The helical site considered here on the late competence development protein ComFB, from Tissierellales, poses a mixed chemical problem: aliphatic side chains lie among glutamates, lysines and an arginine. A binder must cover nonpolar surface while accommodating charges of both signs. All binding effects and structures described here are computational predictions, not measurements.

Target sequence: MTKNYMEILVKNALNEIIDKYDICKCDKCKKDIMAIALNNLPPKYFLSSNDESEKTSFLLDRQIKISVLAKVIEAIEIFTSKKNLAL

Starting nanobody sequence: QVQLQESGGGLVQAGGSLRLSCAASGSFFILIPGGWYRQAPGKQRELVAAIRRAGSAEYANSVKGRFTISRDNAANTVYLQMNSLKPEDTAVYYCNVETLNLNGEIYDYWGQGTQVTVSS

Structure prediction before any mutation:
Amino acid sequence: MTKNYMEILVKNALNEIIDKYDICKCDKCKKDIMAIALNNLPPKYFLSSNDESEKTSFLLDRQIKISVLAKVIEAIEIFTSKKNLAL
Amino acid sequence: QVQLQESGGGLVQAGGSLRLSCAASGSFFILIPGGWYRQAPGKQRELVAAIRRAGSAEYANSVKGRFTISRDNAANTVYLQMNSLKPEDTAVYYCNVETLNLNGEIYDYWGQGTQVTVSS
């Protein structure tokens, strides 16, 4: 199956920062946050002819990682505003 | 590593307008919330307006309807549009931001302050 490599970056970014927020951290809530972020990021697919180093370079690119982290933060804020959670 | 550049203050007559800007510069950081606080002589510093990265804003009751906070995330800049200014708005205005870097570190930054003086 083809794989959107942006999902890897979004998942890693969310897991890195989610504990800084007082929000629901269950699997359903994480999936909703990831969906918001992914809908605001370009997808990234690799052809079978692409070198494995191209995948590594994408996943380690600091400019891409900053862009992903920014969208994950925005996604958390959007998710929190849509969920009227009582604490 | 992040530096703030504030601008836009000054002297204005009552009923006038000013626009404050707060630009953050640096490498590989994310500007999370931004806001403006003000402090008049002999008073405690108070929140004027704050804006989250996705754009939701909060205002002090004394400025609602007159002030508008906004942000340009591509420019790492937060703006405060101040309309219908009153002498009671006279204060030093401070930009406040939080940043996140790739190491997951959160830093809090305050501007040096800019004087806003509203004459009657």

Numbering is sequential along each chain, not by an antibody scheme. Mutations are always in the binder, and the residues they contact belong to the target. The starting design is the first lead.

## Variant 1

Four mutations come together: phenylalanine 28 to aspartate, isoleucine 30 to valine, isoleucine 32 to leucine and glycine 104 to leucine. In CDR1, Phe28 touches target Arg62, Gln63 and Ile66; Ile30 covers Ile66, Leu69, Ala70 and Ile73; and Ile32 meets Ile73. In CDR3, Gly104 hydrogen-bonds to Lys20 through the backbone.

For binding to the target, the set is predicted to be beneficial, and it becomes the current lead. Asp28 forms a salt bridge with Arg62, Val30 gives up only Ile73, and Leu32 retains it. Leu104 keeps the backbone bond and reaches Glu16 and Leu69. The ion pair and added burial may both help.

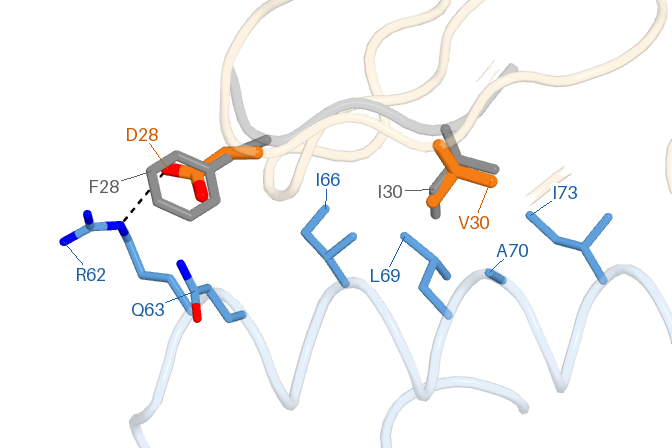
Isoleucine 30 to valine and phenylalanine 28 to aspartate near Arg62, Ile66 and Leu69, with old side chains gray, new ones orange and target residues blue. Dashes in these pictures mark polar contacts in a single prediction; the text follows the consensus of the predictions, so the two can differ.

## Variant 2

Asparagine 101 to tyrosine accompanies leucine 102 to valine. Asn101 grazes target Leu69, while Leu102 lies against Arg62, Lys65 and Ile66.

The pair is predicted to make the nanobody bind worse, so the lead stands. Tyr101 finds no stable partner. Val102 gains a backbone hydrogen bond to Lys65 but loses Arg62, suggesting that valine is too short here.

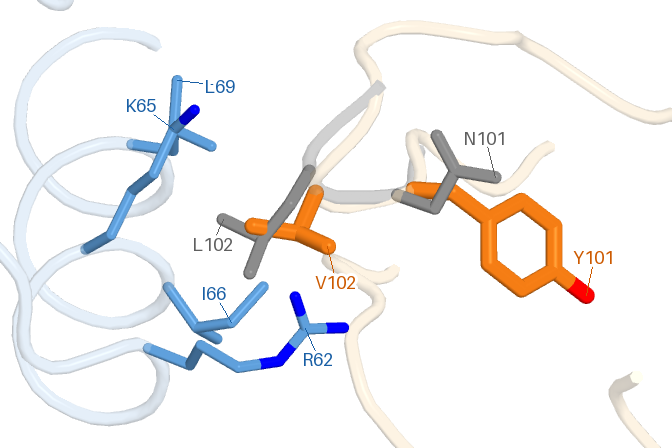
Leucine 102 to valine and asparagine 101 to tyrosine, with target Arg62, Lys65, Ile66 and Leu69.

## Variant 3

The mutations are proline 33 to arginine, serine 56 to arginine and leucine 100 to isoleucine. Only Leu100 has a steady contact, with target Leu69.

Predicted affinity increases, and this variant becomes the current lead. Ile100 shifts to Lys20, and binder Arg52 gains a salt bridge with Glu77. Neither new arginine engages the target steadily, so any contribution from them is probably indirect.

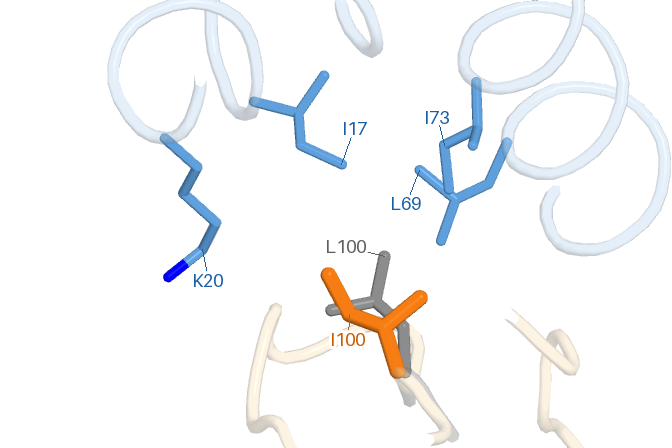
Leucine 100 to isoleucine, with target Ile17, Lys20, Leu69 and Ile73.

## Variant 4

Aspartate 28 to asparagine joins asparagine 101 to isoleucine and leucine 104 to methionine. Asp28 pairs with target Arg62 and touches Ile66, Asn101 grazes Leu69, and Leu104 contacts Glu16, Ile17 and Lys20.

With these present, modelled binding holds about level, and the lead is unchanged. Asn28 loses the salt bridge, which therefore seems dispensable. Ile101 remains peripheral, while Met104 covers Glu16, Ile17 and Leu69 and preserves the backbone bond.

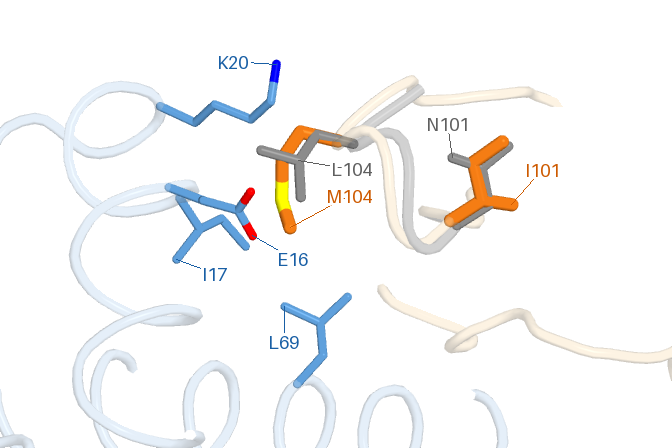
Leucine 104 to methionine and asparagine 101 to isoleucine, with target Glu16, Ile17, Lys20 and Leu69.

## Variant 5

Arginine 53 to tryptophan, in CDR2, is combined with leucine 102 to valine. Arg53 has a salt bridge to target Glu74 and a backbone hydrogen bond to Glu77; Leu102 spans Arg62, Lys65 and Ile66.

This binder is predicted to grip far worse and is set aside. Trp53 lies over Ala70, Ile73 and Glu74 and hydrogen-bonds to the Ala70 backbone, but both earlier polar links disappear, as does binder Leu104's bond to Lys20. Val102 again loses Arg62. The bulky ring may compound that loss by displacing the loops.

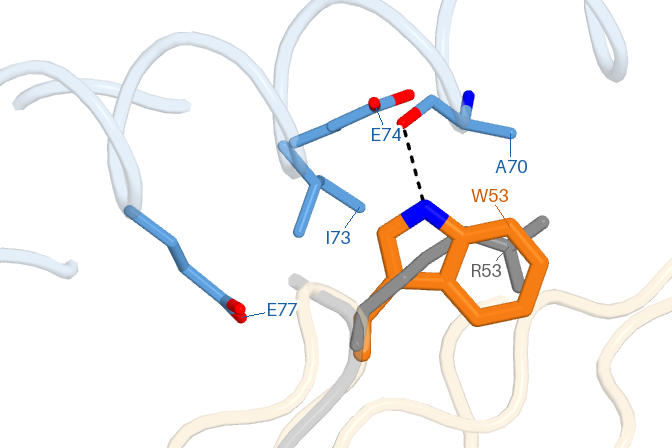
Arginine 53 to tryptophan, with target Ala70, Ile73, Glu74 and Glu77.

## Variant 6

Valine 30 to isoleucine comes with arginine 53 to leucine. Val30 covers target Ile66, Leu69 and Ala70, and Arg53 links to Glu74 and Glu77.

The computed effect on binding is neutral, leaving the lead in place. Ile30 makes the same contacts. Leu53 keeps the Glu77 backbone bond and rests on Ala70, Ile73 and Glu74, so nonpolar contact apparently offsets the lost salt bridge.

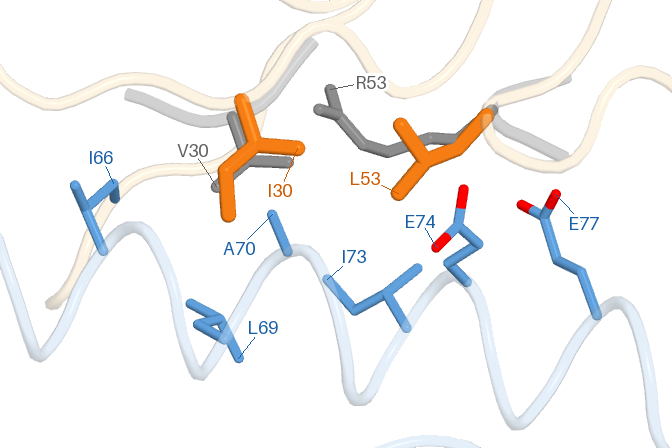
Arginine 53 to leucine and valine 30 to isoleucine, with target Ile66, Ala70, Ile73 and Glu74.

## Variant 7

CDR3 receives leucine 102 to valine, leucine 104 to aspartate and isoleucine 106 to valine. Leu102 contacts target Arg62, Lys65 and Ile66; Leu104 contacts Glu16, Ile17 and Lys20; Ile106 has no steady partner.

These changes are expected to make it bind worse and are dropped. Val102 again misses Arg62, and Val106 only brushes Lys20. Asp104 places a negative charge beside Glu16, a likely source of repulsion.

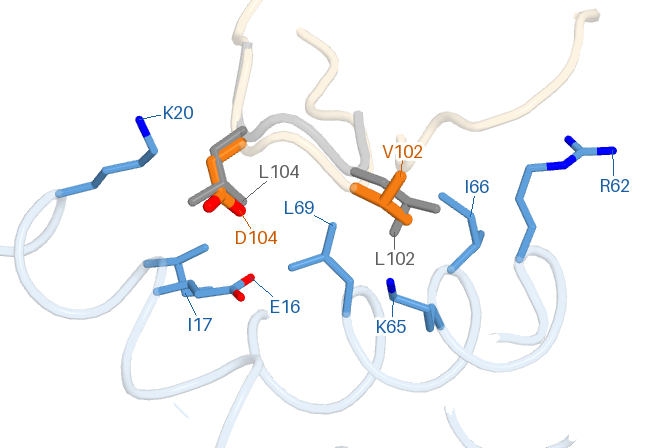
Leucine 104 to aspartate and leucine 102 to valine, with target Glu16, Lys20, Arg62 and Lys65.

## Variant 8

Asparagine 101 to aspartate is paired with isoleucine 106 to threonine. Asn101 grazes target Leu69, and Ile106 has no lasting contact.

Predicted affinity is maintained, and the lead stays. Both replacements remain at the margin of the interface, which probably explains the tolerance.

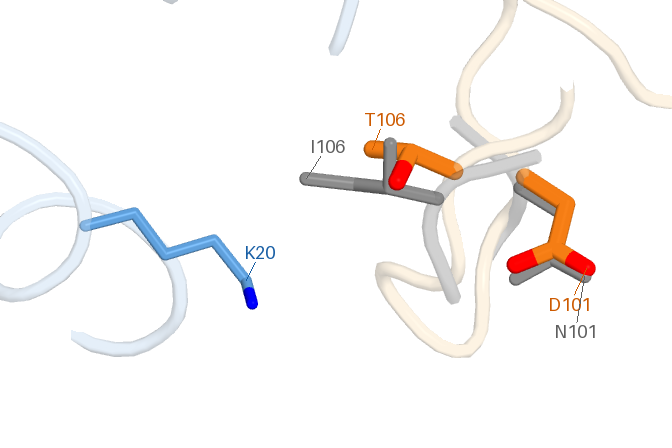
Asparagine 101 to aspartate and isoleucine 106 to threonine, with target Lys20.

## Variant 9

This variant carries arginine 52 to serine, arginine 53 to isoleucine, leucine 102 to isoleucine and leucine 104 to tyrosine. The arginines pair with target Glu77 and Glu74, respectively; Leu102 sits at Arg62, Lys65 and Ile66, and Leu104 at Glu16, Ile17 and Lys20.

The modelled hold stays about the same, so the lead is retained. Ser52 hydrogen-bonds to Glu77, Ile53 covers Ala70, Ile73 and Glu74, Ile102 keeps Arg62 and Ile66, and Tyr104 reaches Leu69. These contacts appear to compensate for both salt bridges.

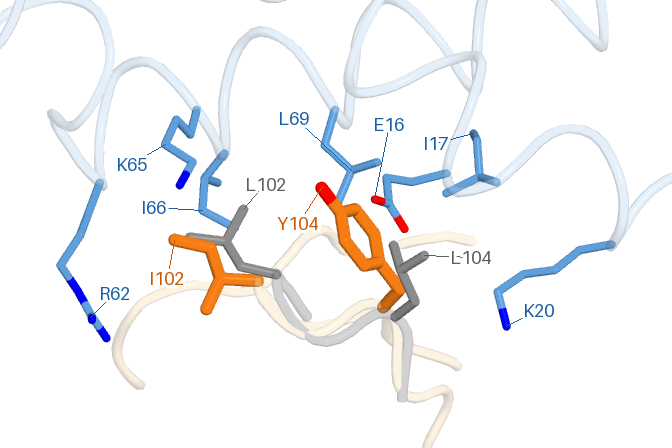
Leucine 104 to tyrosine and leucine 102 to isoleucine, with target Glu16, Ile17, Arg62 and Ile66.

## Variant 10

The mutations are aspartate 28 to lysine, leucine 32 to phenylalanine, arginine 53 to histidine and leucine 102 to proline. The original residues contact target Arg62, Ile73, Glu74 and Lys65, respectively, among others.

The predicted grip is far worse, and the variant is discarded. No reliable binding arrangement emerges, so the cause is uncertain. Lys28 could repel Arg62, and proline could distort CDR3.

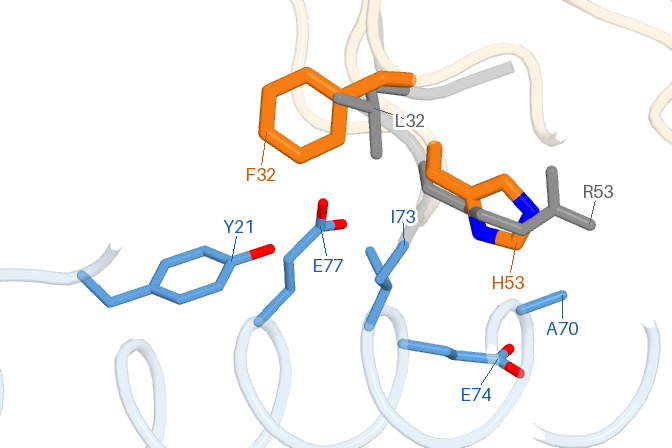
Arginine 53 to histidine and leucine 32 to phenylalanine, with target Ala70, Ile73, Glu74 and Glu77.

## Variant 11

Arginine 52 to tyrosine accompanies alanine 54 to proline. Both original residues engage target Glu77, Arg52 by a salt bridge and Ala54 by a backbone hydrogen bond.

The pair is predicted to be detrimental and is not kept. Tyr52 has no stable contact. Pro54 touches Glu74 and Glu77 but lacks an amide hydrogen, and the backbone bonds from binder positions 53 and 54 both vanish. Losing all these links to Glu77 is the likely cost.

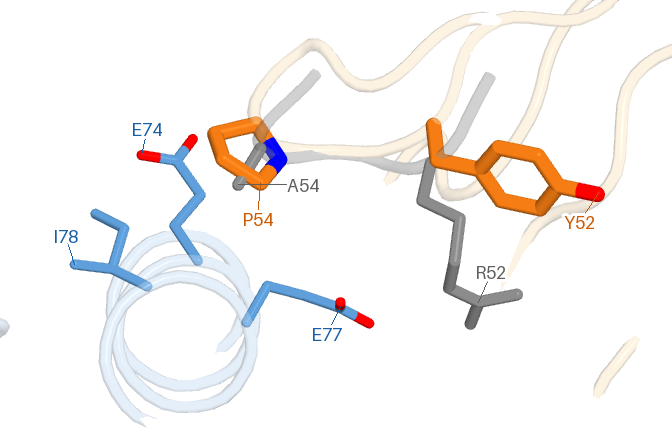
Alanine 54 to proline and arginine 52 to tyrosine, with target Glu74, Glu77 and Ile78.

## Variant 12

Arginine 52 to asparagine joins glycine 55 to histidine and isoleucine 100 to phenylalanine. Arg52 pairs with target Glu77, Gly55 grazes it, and Ile100 rests on Lys20.

The set is computed to make binding far worse, and the lead stands. Asn52 merely touches Glu77, and His55 has no steady partner. Phe100 adds Ile73, but binder Leu104 loses its backbone bond to Lys20, perhaps because the ring crowds CDR3.

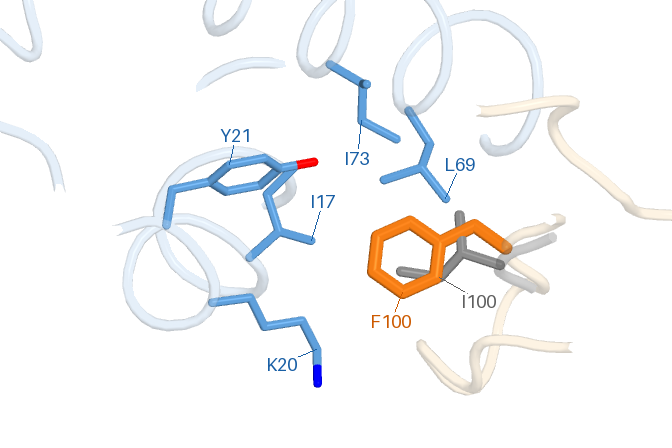
Isoleucine 100 to phenylalanine, with target Ile17, Lys20, Tyr21 and Ile73.

## Variant 13

Three aromatics enter: valine 30 to tyrosine, leucine 102 to phenylalanine and isoleucine 106 to tryptophan. Val30 covers target Ile66, Leu69 and Ala70; Leu102 spans Arg62, Lys65 and Ile66; Ile106 is disengaged.

Predicted affinity decreases sharply, and the variant is dropped. The complex cannot be modelled with confidence. Crowding around Ile66 is plausible, though no single ring can be blamed.

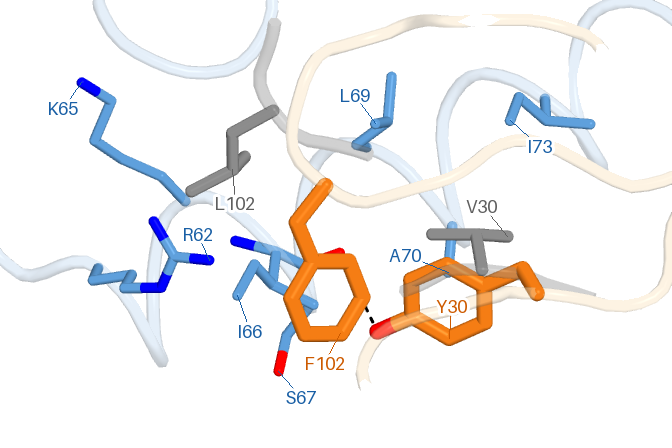
Valine 30 to tyrosine and leucine 102 to phenylalanine, with target Arg62, Ile66, Leu69 and Ala70.

## Variant 14

Arginine 52 to isoleucine comes with glycine 55 to tyrosine. Arg52 forms a salt bridge with target Glu77, which Gly55 only brushes.

With both present, binding is expected to hold, and the lead is unchanged. Ile52 leans on Glu77, while Tyr55 finds no steady partner. The salt bridge seems expendable while the neighboring backbone bonds survive.

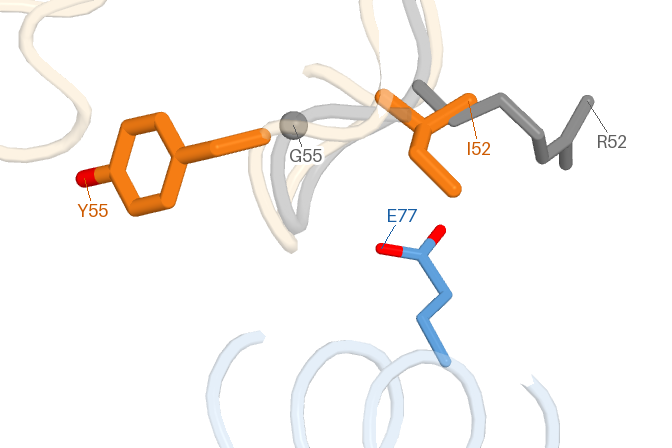
Arginine 52 to isoleucine and glycine 55 to tyrosine, with target Glu77.

## Variant 15

Valine 30 to leucine, arginine 53 to isoleucine, leucine 102 to lysine and leucine 104 to tyrosine are combined. Val30 covers target Ile66, Leu69 and Ala70; Arg53 pairs with Glu74; Leu102 spans Arg62, Lys65 and Ile66; Leu104 sits at Glu16, Ile17 and Lys20.

This binder is predicted to grip worse and is not adopted. Leu30 preserves the contacts, and Ile53 and Tyr104 sit as in variant 9. Lys102 disengages and is the likeliest cause, since its charge would face Arg62 and Lys65.

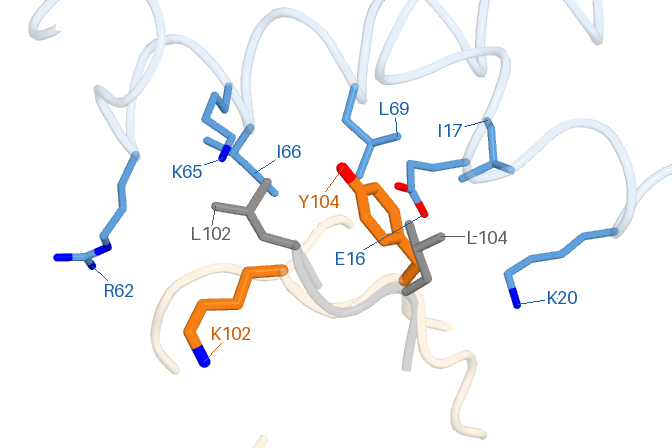
Leucine 104 to tyrosine and leucine 102 to lysine, with target Glu16, Lys20, Arg62 and Lys65.

## Variant 16

Aspartate 28 to tyrosine is paired with arginine 53 to leucine. The original residues form salt bridges with target Arg62 and Glu74, respectively.

For binding, the pair is predicted to be beneficial, and it becomes the current lead. Tyr28 lies against Arg62 and Gln63. Leu53 covers Ala70, Ile73 and Glu74 and keeps the Glu77 backbone bond. Broader packing apparently outweighs two ion pairs. The neutral variant 6 also contains Leu53, which points toward Tyr28 without isolating it.

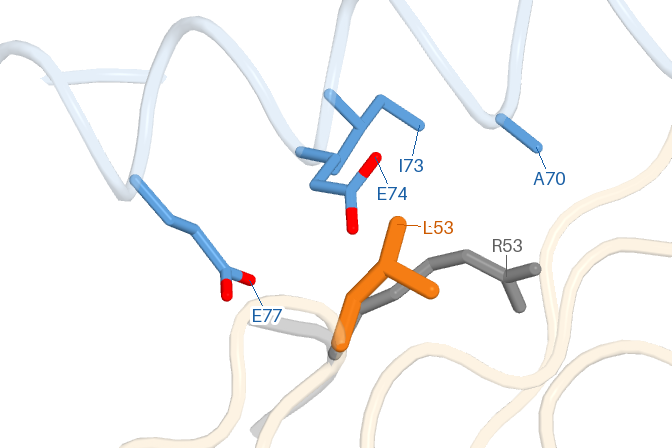
Arginine 53 to leucine, with target Ala70, Ile73, Glu74 and Glu77.

## Variant 17

The mutations are tyrosine 28 to aspartate, valine 30 to serine, arginine 52 to tyrosine and isoleucine 100 to alanine. Tyr28 touches target Arg62 and Gln63; Val30 covers Ile66, Leu69 and Ala70; Arg52 pairs with Glu77; Ile100 meets Lys20.

Together they are predicted to make it bind far worse, and the lead stands. No dependable model of the complex results. Since earlier leads carry Asp28, lost nonpolar bulk at positions 30 and 100 is a likelier cause, possibly alongside Tyr52.

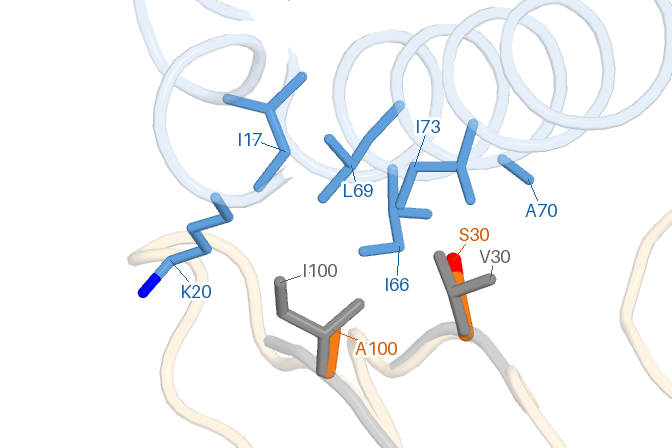
Valine 30 to serine and isoleucine 100 to alanine, laid onto the earlier design's pose, with target Lys20, Ile66, Leu69 and Ala70.

## Variant 18

Phenylalanine 29 to leucine joins valine 30 to methionine and arginine 56 to histidine. Phe29 grazes target Ile66, Val30 covers Ile66, Leu69 and Ala70, and Arg56 brushes Ser81.

Computed affinity decreases greatly, so the set is rejected. Leu29 takes over Ile66 from Met30, His56 has no steady partner, and binder Tyr28 loses both Arg62 and Gln63. CDR1 has probably shifted.

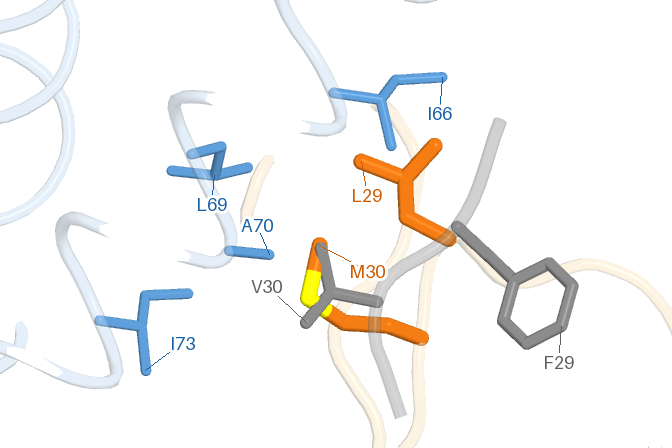
Valine 30 to methionine and phenylalanine 29 to leucine, with target Ile66, Leu69, Ala70 and Ile73.

## What the predictions favor

The best design is variant 16, which builds on variants 1 and 3. It has a confidently modelled interface and is predicted to bind far better than the start.

Final sequence: QVQLQESGGGLVQAGGSLRLSCAASGSYFVLLRGGWYRQAPGKQRELVAAIRLAGRAEYANSVKGRFTISRDNAANTVYLQMNSLKPEDTAVYYCNVETINLNLEIYDYWGQGTQVTVSS

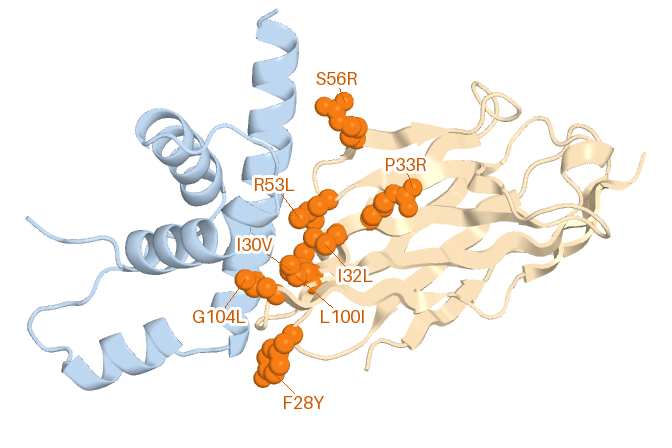
The final complex, with the target pale blue, the binder pale orange and side chains that differ from the start as orange spheres.

The predictions favor branched aliphatic side chains over target Ile66, Leu69, Ala70 and Ile73: valine or isoleucine at binder position 30, and leucine at 32 and 53. Around this patch, they favor tyrosine at 28 against Arg62 and Gln63, isoleucine at 100 against Lys20, leucine or isoleucine at 102 against Arg62 and Ile66, and a sizeable uncharged residue at 104 against Glu16 and Ile17. Individual salt bridges appear replaceable, including that from binder Arg52, whereas backbone hydrogen bonds to target Lys20 and Glu77 are worth preserving. Binder positions 101 and 106 tolerate small polar residues.

Although drawn from combined mutations, the predictions argue against like charges beside target Glu16, Arg62 or Lys65. In the binder, they disfavor aromatic rings at 30, 53, 100 and 102, serine or methionine at 30, valine at 102, and proline at 54.